User: The target is a large exoprotein involved in heme utilization or adhesion, from Alphaproteobacteria, possibly just one domain of it.

Target sequence: MIRFATMSAAAAVALSVLSSLPASARTPYDGAWSVVIITDRGTCDRAYRYSVQITDGIVRYSGEMGMDFRGRVGRGGSVAVSVAAGGSRADGTGRLGQSYGGGSWRGNSSTGQCSGRWTAERR

Starting antibody Fv, with VH and VL each numbered sequentially: VH: EVQLVQSGAEVKKPGESLKISCKGSGYDFGLHNIGWVRQMPGKGLEWMGLIKLFELETEYSPSFQGQVTISADKSITTAYLQWSSLKASDTAMYYCARQGNFLVLYPDSWGQGTLVTVSS VL: DIVMTQTPLSSPVTLGQPASISCRSSQSLVSKSGINLLSWLQQRPGQPPRLLIYEAKYRFSGVPDRFSGSGAGTDFTLKISRVEAEDVGVYYCMQLIQPPYTFGGGTKVEIK

Predicted complex (target, then binder):
């Protein structure tokens, strides 16, 4: 009685000869996003909109002088971002999907404590 | 990259109407505030008011309430300052400025100015 | 309305020497966040104003480190450690704690 060895572990031999071009879009969230920051509580103005760039999951902003954006988008689209200018700071959390996202933020603006929501859409 | 470009100088007679403009570029115009500042010849700066473009709300200094109209057209990224009947005392340089971001309130970008001369 | 008082009105300075400009407000400029809502603006001859210092002490992007701001509450100072020819102009303080936002009367810095 001869049985087939059903124990072929399909070891995928990774051939290093396949070179793929390095892509600037290394996560599904990479690209340009339009972010609206909405104040629900506190003395801050009602809304602001910023364009940000995500590259390899890193959030960058280069448009407005005097603000320092730092943040990341993780696997599954989780967002953690902080923004600072002078003595003021805000922190945002939330999630991105393919084309839309949103979350909440809280901070100390120059005028007082504020908090609210943010929404994002891909550009 | 943020730019505010104002309309050109004006020479007017008392009683005439005037609308000057401030066109924004390099940022999302419709979500930021635009303030107007007067500088009379040889004098300092005076805050006239602002428009909050998200809410489309205006706020005026009491000294300018009823004297001017601040407005905007978001579709062409332009704010306006308008007089229905100019006076000789309206002779001044007028600046627009982008006021504030969501963390810090300050005029971070300024137009080049519009000189308005009102003389009989 | 918050009255902003600047001194001196004119500050003739020898090139390379320091300048100091005072601004006093009729009310405290401290926000609920504990931040002094005072800005310093520079207006060079024939130019629009530009932002130098915000929140009393922070230099705006691109402003040389010879400019420094200090003070709290109702009393504020702008210092230029070594005046250069390009620093000629009028300097204004501006309060941003409450509308109507108001400016000081200005201080003219000039080379003597």
């Amino acid at each position: 009685m001869i049985r087939f060895a059903t124990m072929s572990a399909a070891a995928a031999v990774a051939l290093s000869v396949l070179s793929s071009l390095p892509a600037s879009a290394r996560t599904p969230y990479d690209g340009a996003w339009s972010v609206v920051i909405i104040t629900d509580r506190g003395t801050c103005d009602r809304a602001y909109r910023y364009s940000v760039q995500i590259t390899d999951g890193i959030v960058r902003y280069s448009g407005e002088m005097g603000m320092d954006f730092r943040g990341r988008v993780g696997r599954g689209g989780s967002v953690a971002v902080s923004v600072a200018a002078g003595g003021s700071r805000a922190d945002g959390t939330g999630r991105l999907g393919q084309s839309y996202g949103g979350g909440s933020w809280r901070g100390n603006s120059s005028t007082g404590q504020c908090s609210g929501r943010w929404t994002a859409e891909r550009r | 990259e943020v730019q505010l470009v104002q309309s050109g100088a004006e020479v007017k007679k008392p009683g005439e109407s005037l609308k000057i403009s401030c066109k924004g570029s390099g940022y999302d115009f419709g979500l930021h505030n635009i303030g107007w500042v007067r500088q009379m010849p040889g004098k300092g700066l005076e805050w006239m008011g602002l428009i909050k473009l998200f809410e489309l709300e205006t706020e005026y200094s009491p000294s300018f309430q009823g004297q001017v109209t601040i407005s905007a057209d978001k579709s062409i990224t332009t704010a306006y300052l308008q007089w229905s009947s100019l006076k000789a005392s309206d002779t001044a340089m007028y600046y627009c400025a982008r006021q504030g971001n969501f963390l810090v309130l300050y005029p971070d970008s300024w137009g080049q100015g519009t000189l308005v001369t009102v003389s009989s | 309305d918050i009255v902003m008082t600047q001194t001196p009105l004119s500050s003739p300075v020898t090139l390379g020497q320091p300048a100091s400009i005072s601004c006093r407000s009729s009310q405290s400029l401290v926000s609920k966040s504990g931040i002094n809502l005072l800005s310093w603006l520079q207006q060079r001859p024939g130019q629009p104003p530009r932002l130098l210092i915000y929140e009393a002490k922070y230099r705006f992007s691109g402003v040389p480190d010879r400019f420094s701001g200090s003070g709290a509450g109702t009393d504020f100072t702008l210092k230029i450690s070594r005046v250069e020819a390009e620093d000629v102009g009028v300097y204004y303080c501006m309060q941003l704690i409450q509308p109507p936002y108001t400016f000081g009367g200005g201080t003219k810095v000039e080379i003597k």

Expert: All structures and binding effects here are computed predictions, not experimental measurements.

User: What does VL E55R do?

Expert: This mutant is far inferior to the starting design by the score. In CDR-L2, E55 hydrogen-bonds to target S88 and the backbone of target G87. Arginine yields no reliable model of the complex, possibly because a long, positive side chain cannot replace glutamate as an acceptor.

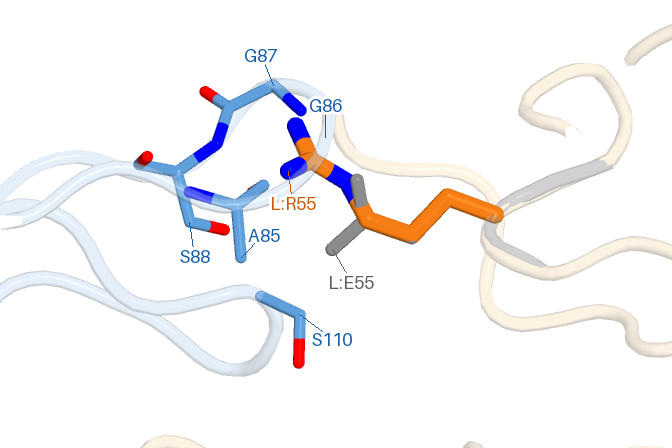
VL E55R is overlaid on the earlier pose near target G87 and S88, with the old side chain gray, the new one orange and target residues blue. Throughout, dashed lines are the polar contacts of just the one model drawn; only those that persist from model to model count as bonds in the text.

User: And VH F102E?

Expert: It is also far inferior, so the starting design remains the incumbent. F102 in CDR-H3 rests against target Y48, Y50 and A90. The mutant cannot be placed with confidence, but a charge probably suits this largely nonpolar patch poorly.

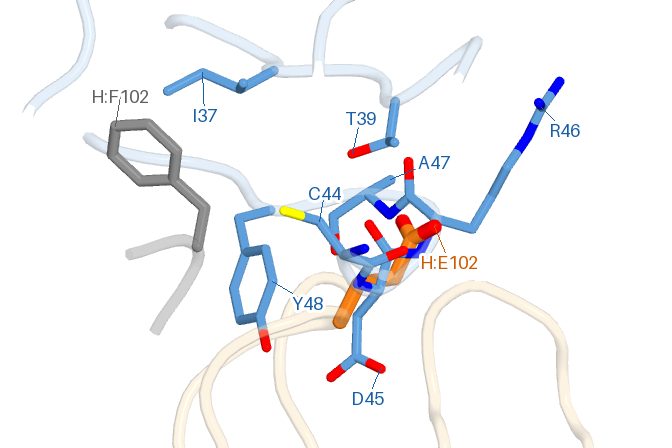
VH F102E is overlaid on the earlier pose near target I37, D45 and Y48.

User: How does VH H32G fare?

Expert: By the score it is far superior, and it becomes the incumbent. The CDR-H1 histidine only grazes target E64, and glycine only grazes target Y48, so these contacts do not explain the gain. Removing the ring may relieve crowding or let the loop settle differently.

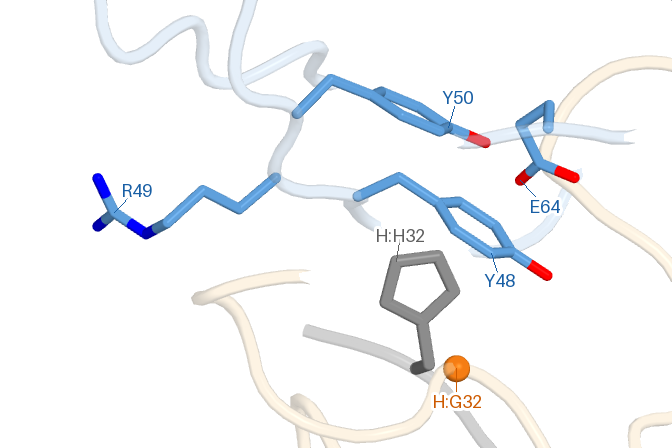
VH H32G is shown with target Y48, R49, Y50 and E64.

User: With that carried forward, what about VH F54D?

Expert: The mutant is about level with the incumbent and is not kept. F54 in CDR-H2 touches target V36 and A47, whereas aspartate reaches only A47. The phenyl ring's contact with V36 therefore seems dispensable.

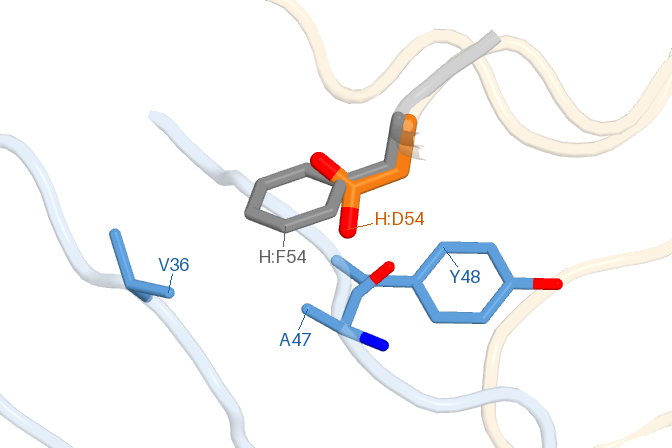
VH F54D appears beside target V36, A47 and Y48.

User: What happens with VH L103W?

Expert: The result is far inferior by the score. L103 in CDR-H3 nestles among target V83, A84, S88, R89 and S109, and its backbone hydrogen-bonds to that of target S110. Tryptophan leaves the binding mode uncertain, and may simply be too bulky for a site that fits leucine.

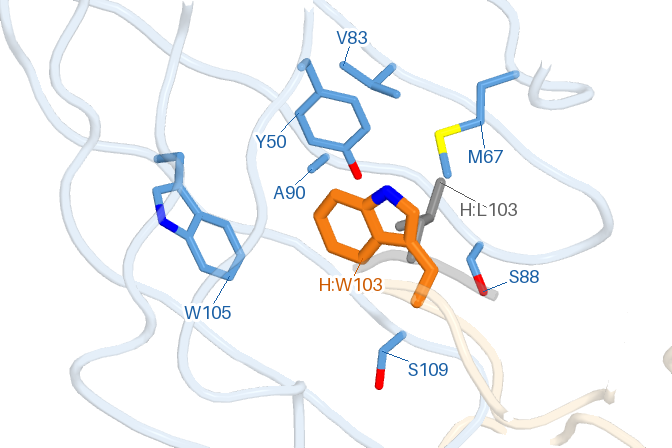
VH L103W is drawn among target V83, S88, A90 and S109.

User: How does VL S31R compare?

Expert: It is inferior to the incumbent. Both side chains at this CDR-L1 position hydrogen-bond to the target S110 backbone and touch target T111. The cost may fall on the neighbors: VL S33 loses its bond to target S109, while VL I35 and L37 lose contact with target S110 and T111, respectively. Gains elsewhere, including a bond from VL E55 to target S110, apparently do not compensate.

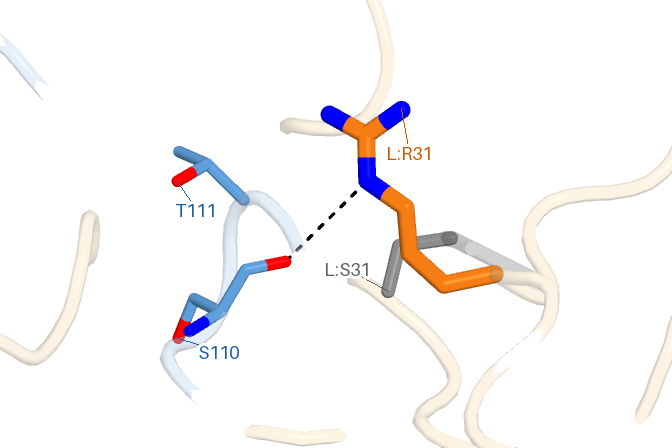
VL S31R is shown with target S110 and T111.

User: What about VL S33Y?

Expert: By the score, this one is far inferior. S33 in CDR-L1 hydrogen-bonds to the target S109 backbone and lies against target G112. Tyrosine still touches G112 but bonds to the target Q113 backbone instead, and VL S31 and L37 both lose contact with target T111. Although VH gains some packing, the larger residue probably spoils the close fit of CDR-L1.

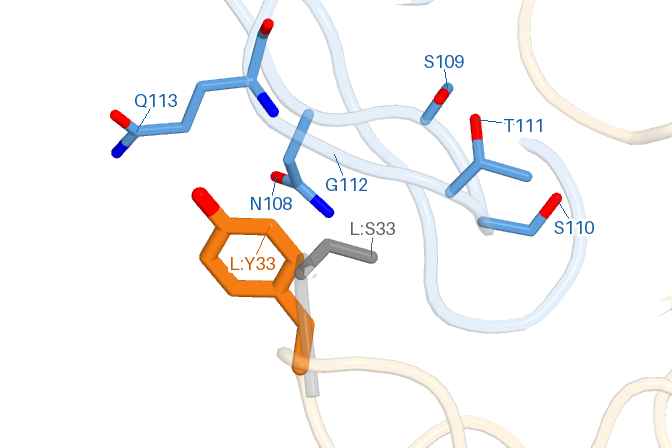
VL S33Y appears alongside target N108 through Q113.

User: And VL Y54V?

Expert: That substitution is far inferior too. This framework tyrosine lies against target A85 and G86 and hydrogen-bonds to the G86 backbone. Valine, shorter and without a hydroxyl, makes no lasting target contact, which likely explains the drop. The backbone bond from VH F102 to target Y50 also disappears.

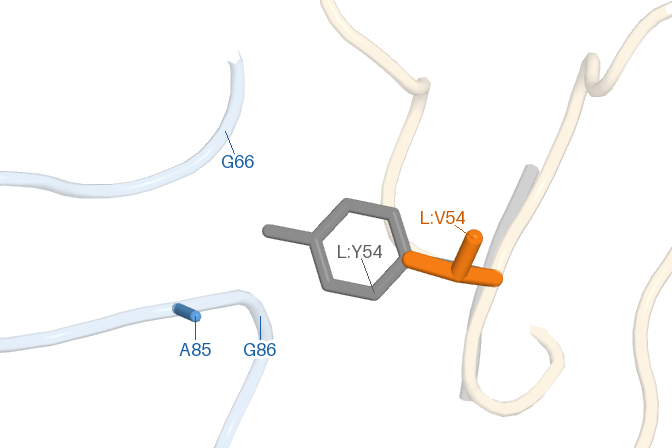
VL Y54V is drawn with target G66, A85 and G86.

User: What does VL S33G give?

Expert: It gives a far inferior mutant by the score. Glycine lacks the hydroxyl that bonds to the target S109 backbone, and no dependable pose emerges. Together with the tyrosine result, this suggests that the position needs both small size and a hydrogen-bonding group.

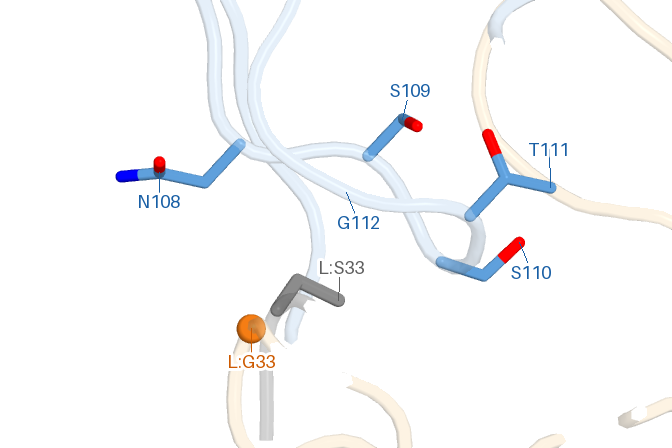
VL S33G is shown beside target N108 through G112.

User: How about VH F54Y?

Expert: This mutant is superior and becomes the incumbent, now VH H32G/F54Y. Tyrosine touches target V36 and A47 just as phenylalanine does, while VH D28 gains a contact with target S51. The added hydroxyl has no evident partner, so the contacts leave the improvement largely unexplained.

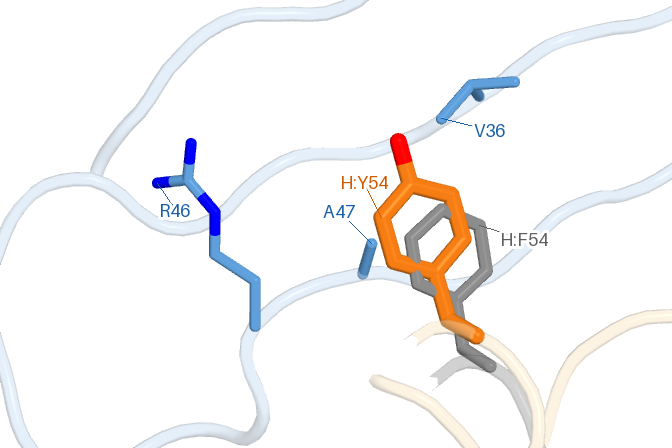
VH F54Y appears with target V36, R46 and A47.

User: What is the effect of VL S31E?

Expert: Against the new incumbent it is far inferior. Serine bonds to the target S110 backbone and touches target T111, whereas glutamate gives no trustworthy arrangement. Since arginine also loses here, long charged side chains of either sign seem to fit poorly. Glutamate additionally cannot donate a hydrogen bond, which may explain its larger penalty.

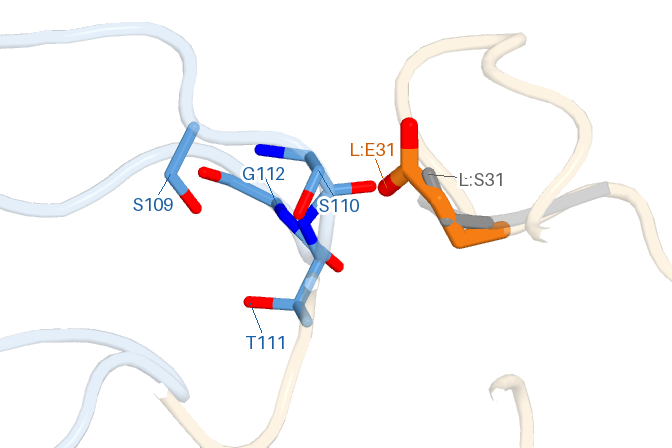
VL S31E is overlaid on the earlier pose near target S109 through G112.

User: And VH L31Y?

Expert: Superior by the score, it makes VH L31Y/H32G/F54Y the incumbent. In the preceding design, this CDR-H1 leucine touches only target R49, while tyrosine spreads across target A47, Y48 and R49. VH D28 also gains a salt bridge to target R49, and VH Y54 reaches target R46. The ring's broader packing and these gains appear to outweigh the losses, which include the VH K52 salt bridge to target D45 and the VH N101 hydrogen bond to target E64.

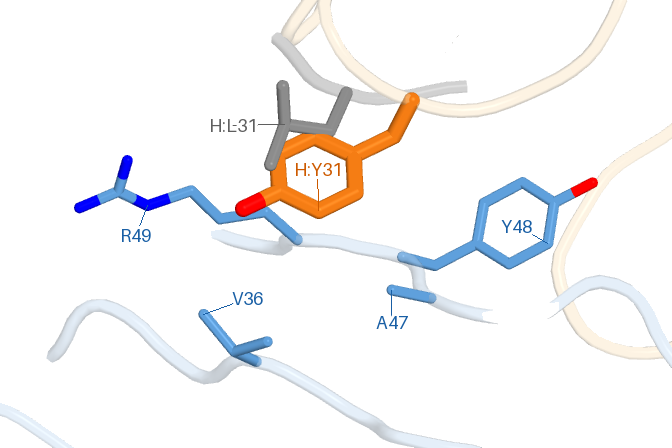
VH L31Y is drawn with target A47, Y48 and R49.

User: Where does VL K32S land?

Expert: It roughly ties by the score, so lysine stays. Either residue at this CDR-L1 position merely brushes target T111 and G112, with serine also skimming target Q113. VL S33 loses a backbone bond to target N108 at no apparent cost. This side chain seems to matter much less than the serines flanking it.

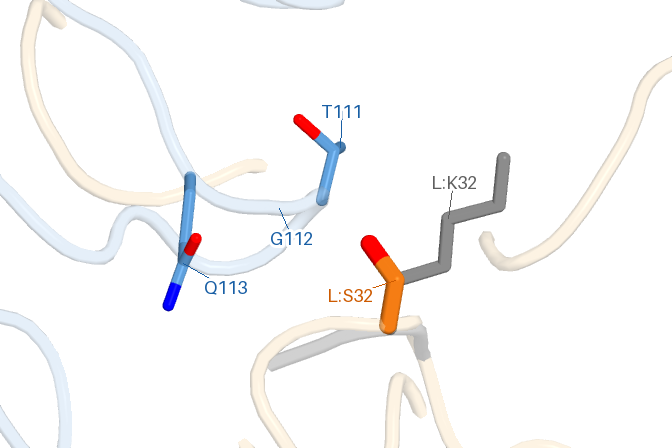
VL K32S is shown near target T111, G112 and Q113.

User: What happens with VH N101W?

Expert: The mutant is inferior, and the incumbent stands. N101 in CDR-H3 touches target M67 and bonds through its backbone to target Y48. Tryptophan contacts both but lacks that bond. New contacts form elsewhere, yet VH F102 loses its backbone bond to target Y50, and VH L103 no longer meets target V83 and A84. The large ring may displace these important neighbors.

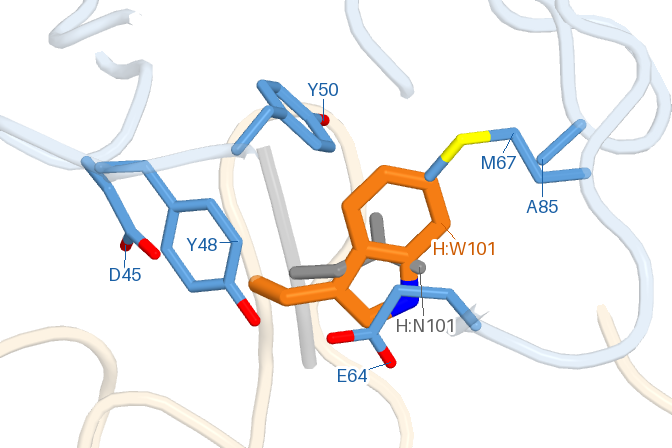
VH N101W appears among target Y48, Y50, E64 and M67.

User: How does VH Y31I do?

Expert: By the score it is inferior, so tyrosine stays. Isoleucine touches target R49 and Y50 instead of A47, Y48 and R49. The VH K52 salt bridge to target D45 returns, but VH Y54 loses target R46, and VL S33 loses target N108 and G112. With both leucine and isoleucine behind tyrosine, a flat ring seems to cover this strand better than a branched aliphatic group.

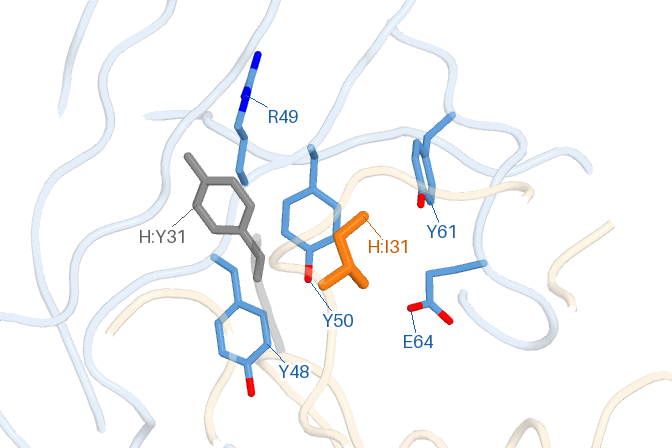
VH Y31I is shown near target Y48, R49 and Y50, with the old binder overlaid on the new pose.

User: Which design is best overall?

Expert: VH L31Y/H32G/F54Y, with VL unchanged. It is far superior to the starting design by the score, and its interface is predicted with confidence.

Its sequence: VH: EVQLVQSGAEVKKPGESLKISCKGSGYDFGYGNIGWVRQMPGKGLEWMGLIKLYELETEYSPSFQGQVTISADKSITTAYLQWSSLKASDTAMYYCARQGNFLVLYPDSWGQGTLVTVSS VL: DIVMTQTPLSSPVTLGQPASISCRSSQSLVSKSGINLLSWLQQRPGQPPRLLIYEAKYRFSGVPDRFSGSGAGTDFTLKISRVEAEDVGVYYCMQLIQPPYTFGGGTKVEIK

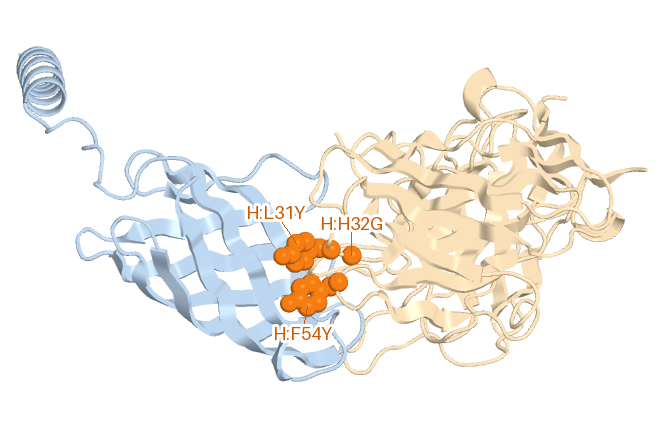
The whole final complex shows the target in pale blue, the binder in pale orange and the side chains that differ from the start as orange spheres.

User: What does this target want from a binder?

Expert: The predictions favor a hydrophobic CDR-H3 center, with aromatic VH F102 against target Y48 and Y50, and medium-sized VH L103 beside target V83 and A84. In CDR-H1, they favor tyrosine at VH 31, covering target A47 through R49, and glycine at VH 32. Tyrosine is also preferred at VH 54, although that position tolerates aspartate about as well as phenylalanine.

From VL, they favor hydrogen bonds to the backbone of two target loops. Small serines at VL 31 and 33 meet target S110 and S109, while VL Y54 and E55 meet target G86 and G87.

The changes predicted to weaken binding are tryptophan at VH 101 or 103, glutamate at VH 102, branched aliphatic residues at VH 31, long charged residues at VL 31, a bulky or absent side chain at VL 33, valine at VL 54 and charge reversal at VL 55.